The target was a BLUF domain-containing protein from Acetobacteraceae.

Target sequence, possibly a single domain of the protein: MIMKNNLYRAVYCSRCELIGAPETITAELESILTTSRRKNRPAGLTGALLFANNCFAQTLEGEREAVERCFERIQIDPRHSDVTVLEFGPAAERDFTEWSMAFVGNPSATSPDPLAVALFKDIFAENHADSGAKVLLLLRQLVHQEDLWAIA

Starting minibinder sequence: GTMRDARKIQKALKQVLKDKGLDGKYDVEVFALYKNPNGDVNDDNNLKFVVNVFDAADGSLAKTFRVEAADYKKQKGYAAVKAFLEPLLEKALQ

All structures and binding outcomes described here were predicted by computation, with no experimental measurement behind them.

The first variant combined P37K and S60K, and was predicted to bind far more weakly than the starting design, which served as the initial reference. Binder Pro37, in a loop, had rested against target Pro22 and Pro107 and shared a backbone hydrogen bond with Ser108, whereas binder Ser60 had only grazed target Pro42. The variant could not be placed reliably on the target, and neither lysine could be singled out as the cause.

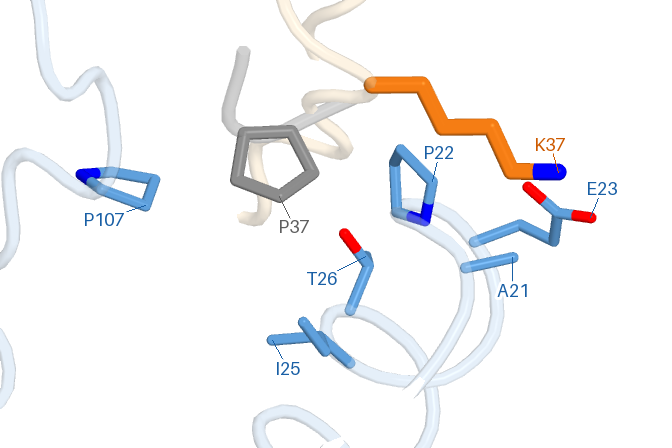
P37K laid onto the reference pose near target Pro22, Thr26 and Pro107, with the old side chain in gray, the new one in orange and target residues in blue. Only one of the repeated predictions is pictured each time, with dashes for its possible hydrogen bonds; a bond that most other predictions lack is treated as absent in the text.

Pairing E29N with P37M sent computed binding sharply down. Glu29, on the binder's first strand, had formed salt bridges with target Arg37 and Arg41, lain against Trp99 and hydrogen-bonded to Ser100. A shorter, neutral asparagine could not keep the salt bridges, which may explain the loss, although no dependable complex emerged and the methionine might have contributed.

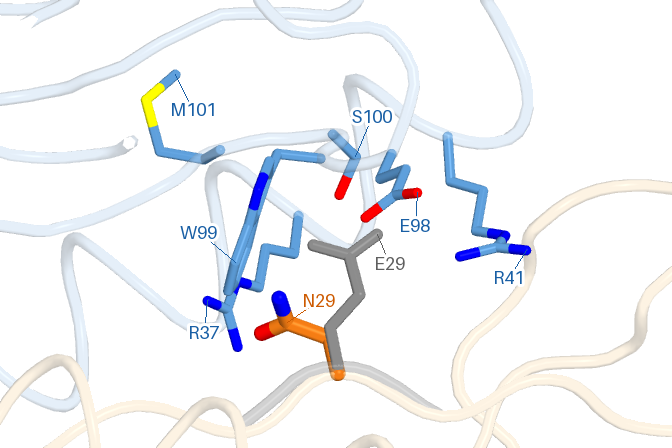
E29N superimposed on the reference pose, with target Arg37, Arg41, Trp99 and Ser100.

The variant carrying K8R and N52H came out ahead in the prediction and became the reference. Position 8, in the binder's first helix, had no lasting target contact as either residue. On the second strand, Asn52 had hydrogen-bonded to target Arg37; histidine kept that bond, added one to Thr34 and lay against both residues. Binder Gln10 also gained a hydrogen bond to target Trp99. The polar ring's fuller contact with the target helix was the likelier source of the gain, but the mutations were not tested apart.

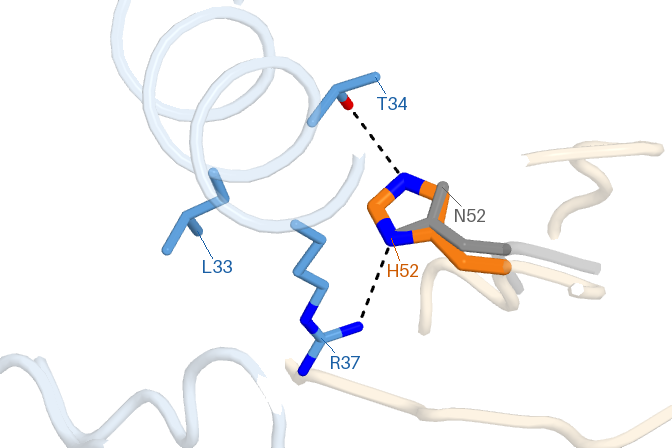
N52H beside target Leu33, Thr34 and Arg37.

Together, L33P and Y34K were predicted to be severely damaging. Binder Leu33 had nestled among target Thr26, Leu29, Glu30 and Phe103, while binder Tyr34 had met Asn106 and Pro107 and bonded through its backbone to Thr26. No trustworthy pose remained. Proline suits a strand poorly and may have distorted this segment, though losing the aromatic ring could also have mattered.

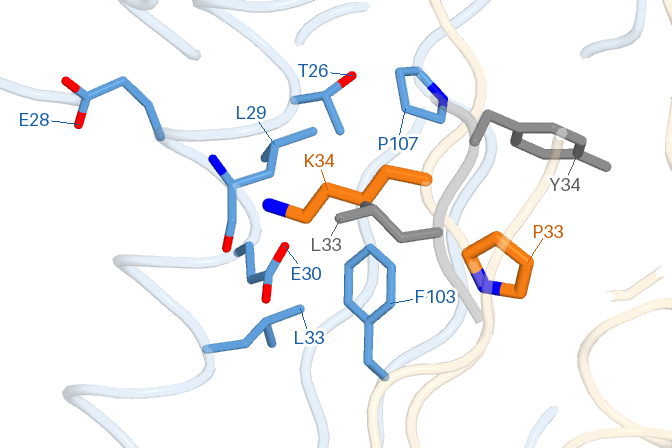
L33P and Y34K laid onto the reference pose near target Thr26, Leu29, Phe103 and Pro107.

With G59Q and K91E, computed binding went up, and both mutations were carried forward. In a binder loop, Gly59 had scarcely reached target Arg41 and Pro42; glutamine leaned on both and hydrogen-bonded to Arg41, as suits an amide beside a guanidinium group. Binder position 91, in the third helix, made no steady contact before or after. The contacts thus pointed to Gln59, without excluding an effect of the charge reversal. The hydrogen bond from binder Gln10 to target Trp99 disappeared.

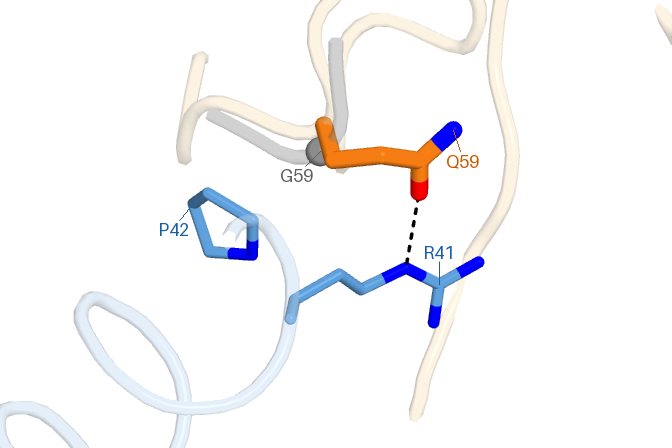
G59Q next to target Arg41 and Pro42.

A variant with F31W and A32M fell far behind the reference in the prediction. On the binder's first strand, Phe31 had sat among target Glu30, Leu33, Arg37 and Phe103, and binder Ala32 had just brushed Phe103. Both replacements added bulk, so crowding was a reasonable inference, but the modelled complex was too uncertain to confirm it.

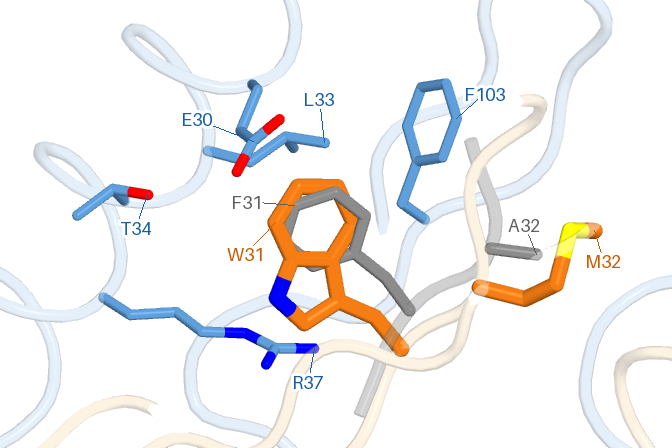
F31W and A32M with target Glu30, Leu33, Arg37 and Phe103.

Introducing E29H and P37H lowered computed binding. The binder adopted a different pose: its His29 lay against target Ser111, Asp113 and Pro114 and bonded to the Ser111 backbone, while its residue 37 left target Pro22 and Pro107 for a glancing approach to Glu98 and Trp99. The shift was consistent with the Glu29 salt bridges helping to orient the binder, although the loop mutation confounded that reading.

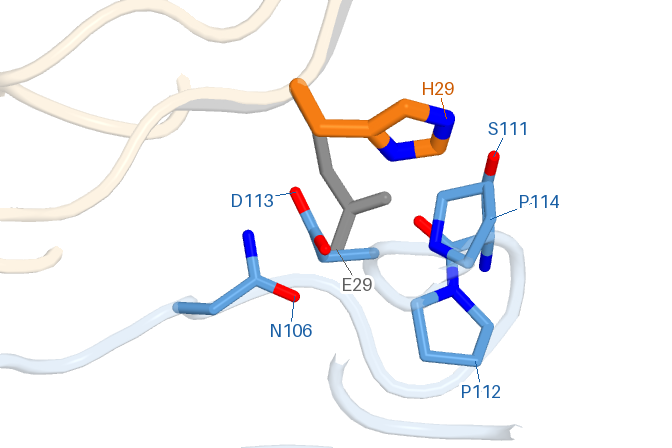
E29H with the old binder laid onto the new pose, near target Ser111, Asp113 and Pro114.

The single mutation V41P was predicted to be tolerated, with binding about unchanged, and was not retained. Binder Val41 had only skimmed target Asn106 and Ser108, and proline stayed in marginal contact with Ser108. Binder Pro37 picked up a contact with target Ile25. Loop position 41 appeared too peripheral for this exchange to matter.

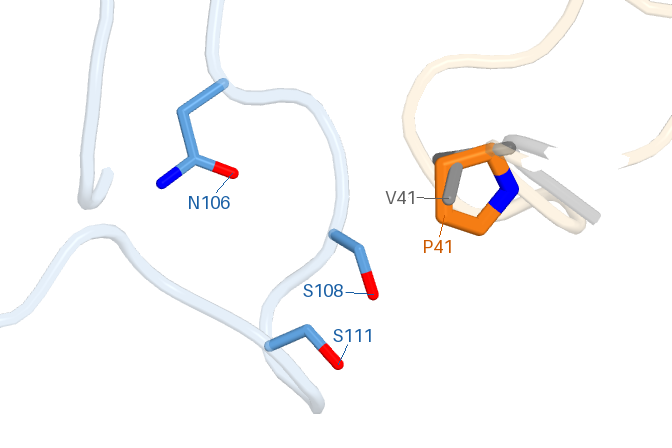
V41P near target Asn106, Ser108 and Ser111.

The combination of Q59G and R66T was predicted to bind more weakly than the reference. Restoring glycine removed the hydrogen bond to target Arg41 and most of the contact with Arg41 and Pro42. Threonine, on the binder's third strand, abolished the salt bridge from Arg66 to target Glu30. Binder Phe31 also lost touch with Glu30, while binder Gln10 regained its bond to target Trp99. Either mutation could have accounted for the decline.

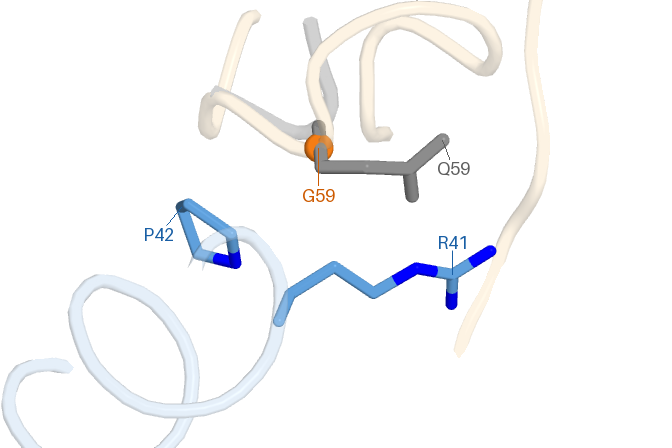
Q59G beside target Arg41 and Pro42.

Computed binding dropped steeply when K35D was combined with H52Y. Binder Lys35 had made a backbone hydrogen bond to target Thr26, which aspartate hardly contacted, whereas binder Tyr52 preserved histidine's interactions with target Thr34 and Arg37. Elsewhere, binder Phe31 gained contacts with target Trp99, Met101 and Ala102, but binder Met3 and Gln10 came away from Trp99, and binder Asp27 no longer lay against target Arg41. Either the larger ring or the altered loop may have shifted the binder's seating.

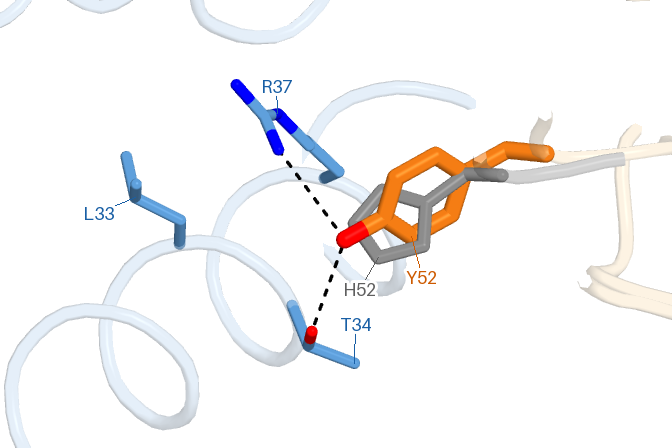
H52Y with target Leu33, Thr34 and Arg37.

On its own, Q10N was predicted to be advantageous, and this variant became the reference. In the binder's first helix, glutamine and asparagine both rested on target Trp99, and the added contact was between binder Arg7 and target Gln145. The shorter amide may have let the helix settle more favorably, although the contacts at position 10 did not themselves explain the gain.

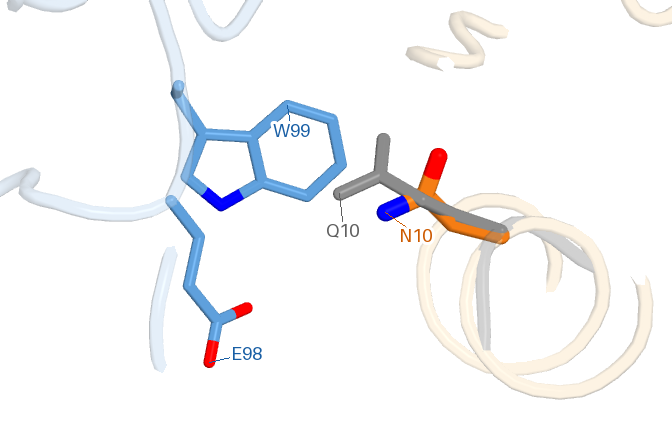
Q10N next to target Glu98 and Trp99.

The F54A variant was predicted to bind much more weakly. Phe54, on the binder's second strand, had lain against target Arg37 and Arg41, and without it no reliable binding mode was found. An aromatic ring offers arginine a broad face for nonpolar and cation–π contact, which a methyl group presumably could not replace. Because the mutation stood alone, the loss could be assigned to this position.

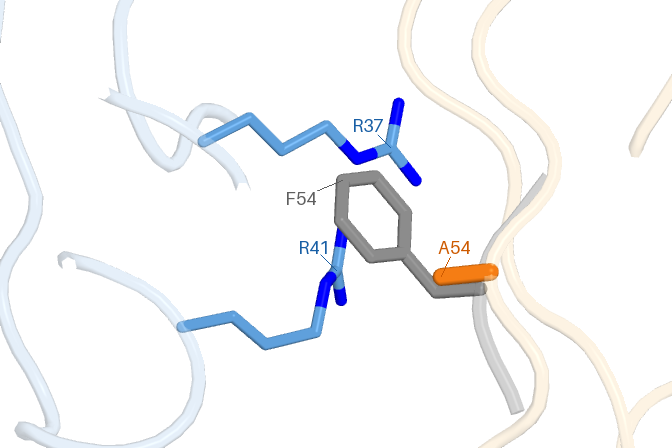
F54A beside target Arg37 and Arg41.

R7Q and E29Q together came out far behind in the prediction. Binder Arg7 had contacted target Val143 and Gln145, and binder Glu29 had paired with target Arg37 and Arg41 while bonding to Ser100 and the Met101 backbone. The variant's placement was unresolved. Glutamine keeps the size of glutamate without its charge, so the result suggested that the charge mattered, with the reservation that Arg7 changed too.

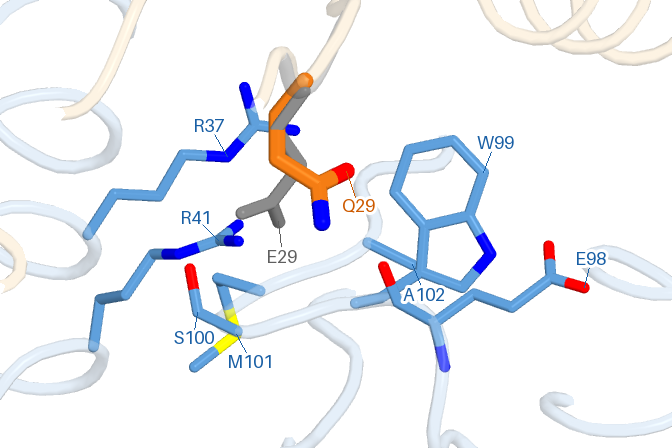
E29Q laid onto the reference pose near target Arg37, Arg41, Ser100 and Met101.

For R7E with V30R, the predicted effect was heavily damaging. Binder Val30 had hydrogen-bonded through its backbone to target Arg37, so an arginine there may have brought like charges together or disturbed the strand. Glutamate at binder position 7 meanwhile reversed the charge beside target Val143 and Gln145. With no credible pose, these explanations could not be separated.

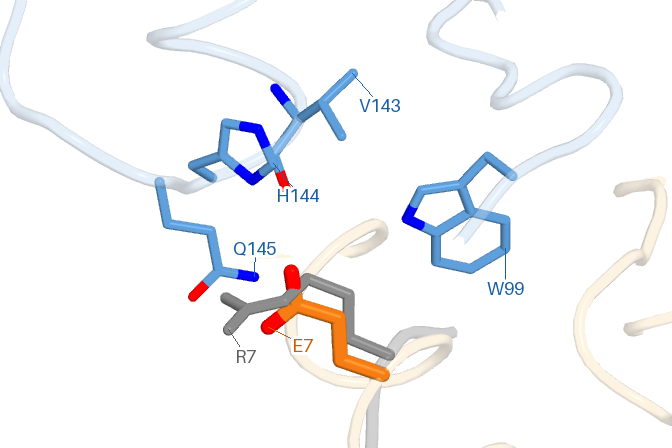
R7E superimposed on the reference pose, with target Trp99, Val143, His144 and Gln145.

H52S alone took computed binding a long way down. Serine made only faint contact with target Arg37, giving up histidine's hydrogen bonds and close fit to Thr34 and Arg37. Binder Asn10 left target Trp99, and binder Arg7 traded target Gln145 for a salt bridge with Glu98. Neither that bridge nor a new contact between binder Leu61 and target Arg38 compensated. Position 52 seemed to need enough reach to engage the target helix, beyond polarity alone.

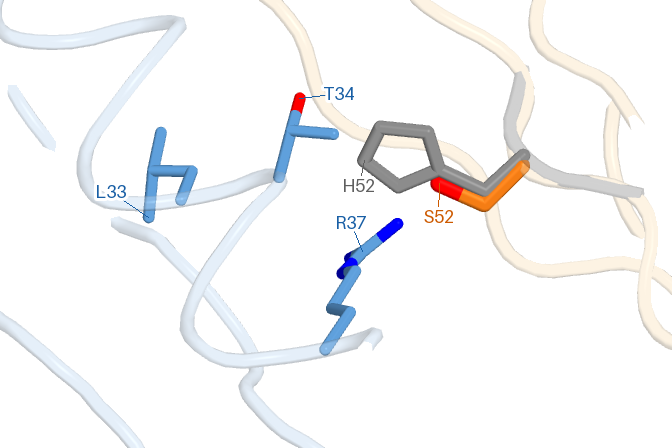
H52S near target Leu33, Thr34 and Arg37.

P37S left computed binding about level, and the reference was kept. Serine still lay against target Pro22 and Pro107, though the hydrogen bonding to Ser108 was lost, and binder Tyr34 moved from target Asn106 to Pro107. Proline itself therefore appeared dispensable. The earlier losses with lysine, methionine and histidine here could have reflected their greater size or their partner mutations.

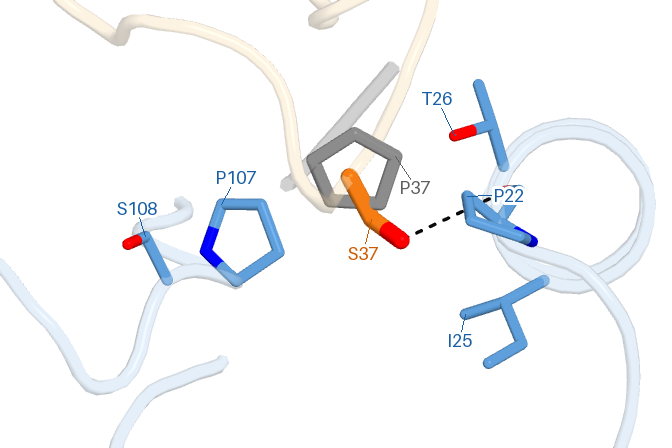
P37S with target Pro22, Pro107 and Ser108.

With A32V, the binder was predicted to bind more weakly. Alanine and valine each made only slight contact with target Phe103, but the neighboring binder Phe31 lost its contact with that ring, while binder Tyr34 gained one with target Pro107. The branched side chain may have nudged the first strand enough to loosen the aromatic pairing.

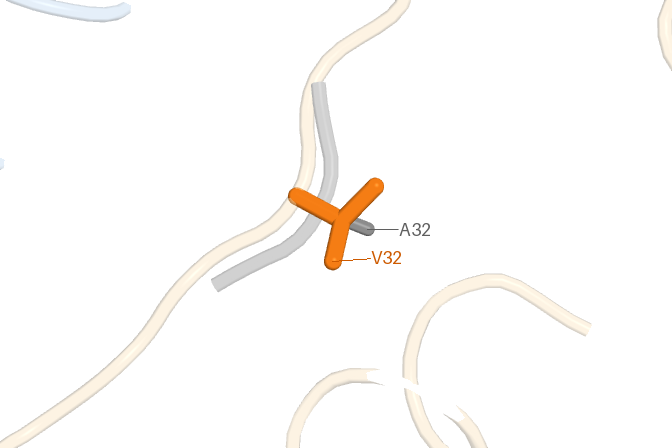
A32V in close-up, with no target residue near enough to be drawn.

The best design overall was the reference established by Q10N, which also carried K8R, N52H, G59Q and K91E. It was predicted to bind far more tightly than the starting design, and its interface was modelled with confidence.

Final sequence: GTMRDARRINKALKQVLKDKGLDGKYDVEVFALYKNPNGDVNDDNNLKFVVHVFDAADQSLAKTFRVEAADYKKQKGYAAVKAFLEPLLEEALQ

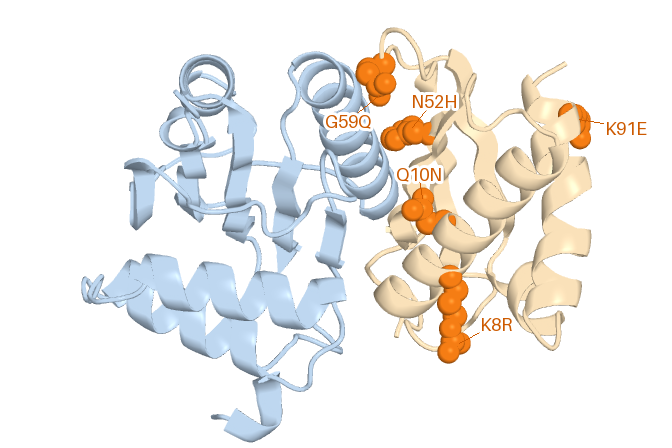
The whole final complex, with the target in pale blue, the binder in pale orange and side chains that differ from the start as orange spheres.

Taken together, the predictions favored a binder that surrounded target Arg37 and Arg41 with acidic, aromatic and hydrogen-bonding groups. Binder Asp27 and Glu29 supplied the negative charge, Phe54 the aromatic face, His52 a polar ring reaching target Thr34, and Gln59 an amide beside target Arg41. Single mutations supported Phe54 and His52 directly. The case for Glu29 and Gln59 rested on paired mutations, and that for Asp27 on contacts alone.

Beside this center, the favored designs kept hydrophobic binder Phe31 and Leu33 against the target helix running from Thr26 to Arg37, with Phe31 also meeting target Phe103 and a small alanine at binder position 32. Basic binder Lys48 and Arg66 paired with target Glu30. In the binder's first helix, Met3, Arg7 and Asn10 covered the patch around target Trp99 and Val143, with asparagine preferred over glutamine at position 10. The binder's loop tolerated serine at 37 and proline at 41.

The predictions argued against small side chains at binder positions 52 and 54 and against enlarging position 32. Less certainly, because these mutations came in pairs, they also disfavored removing the charge at 29 or 66, replacing Arg7, enlarging the rings at 31 or 52, and placing arginine at 30, proline at 33, aspartate at 35 or a large residue at 37.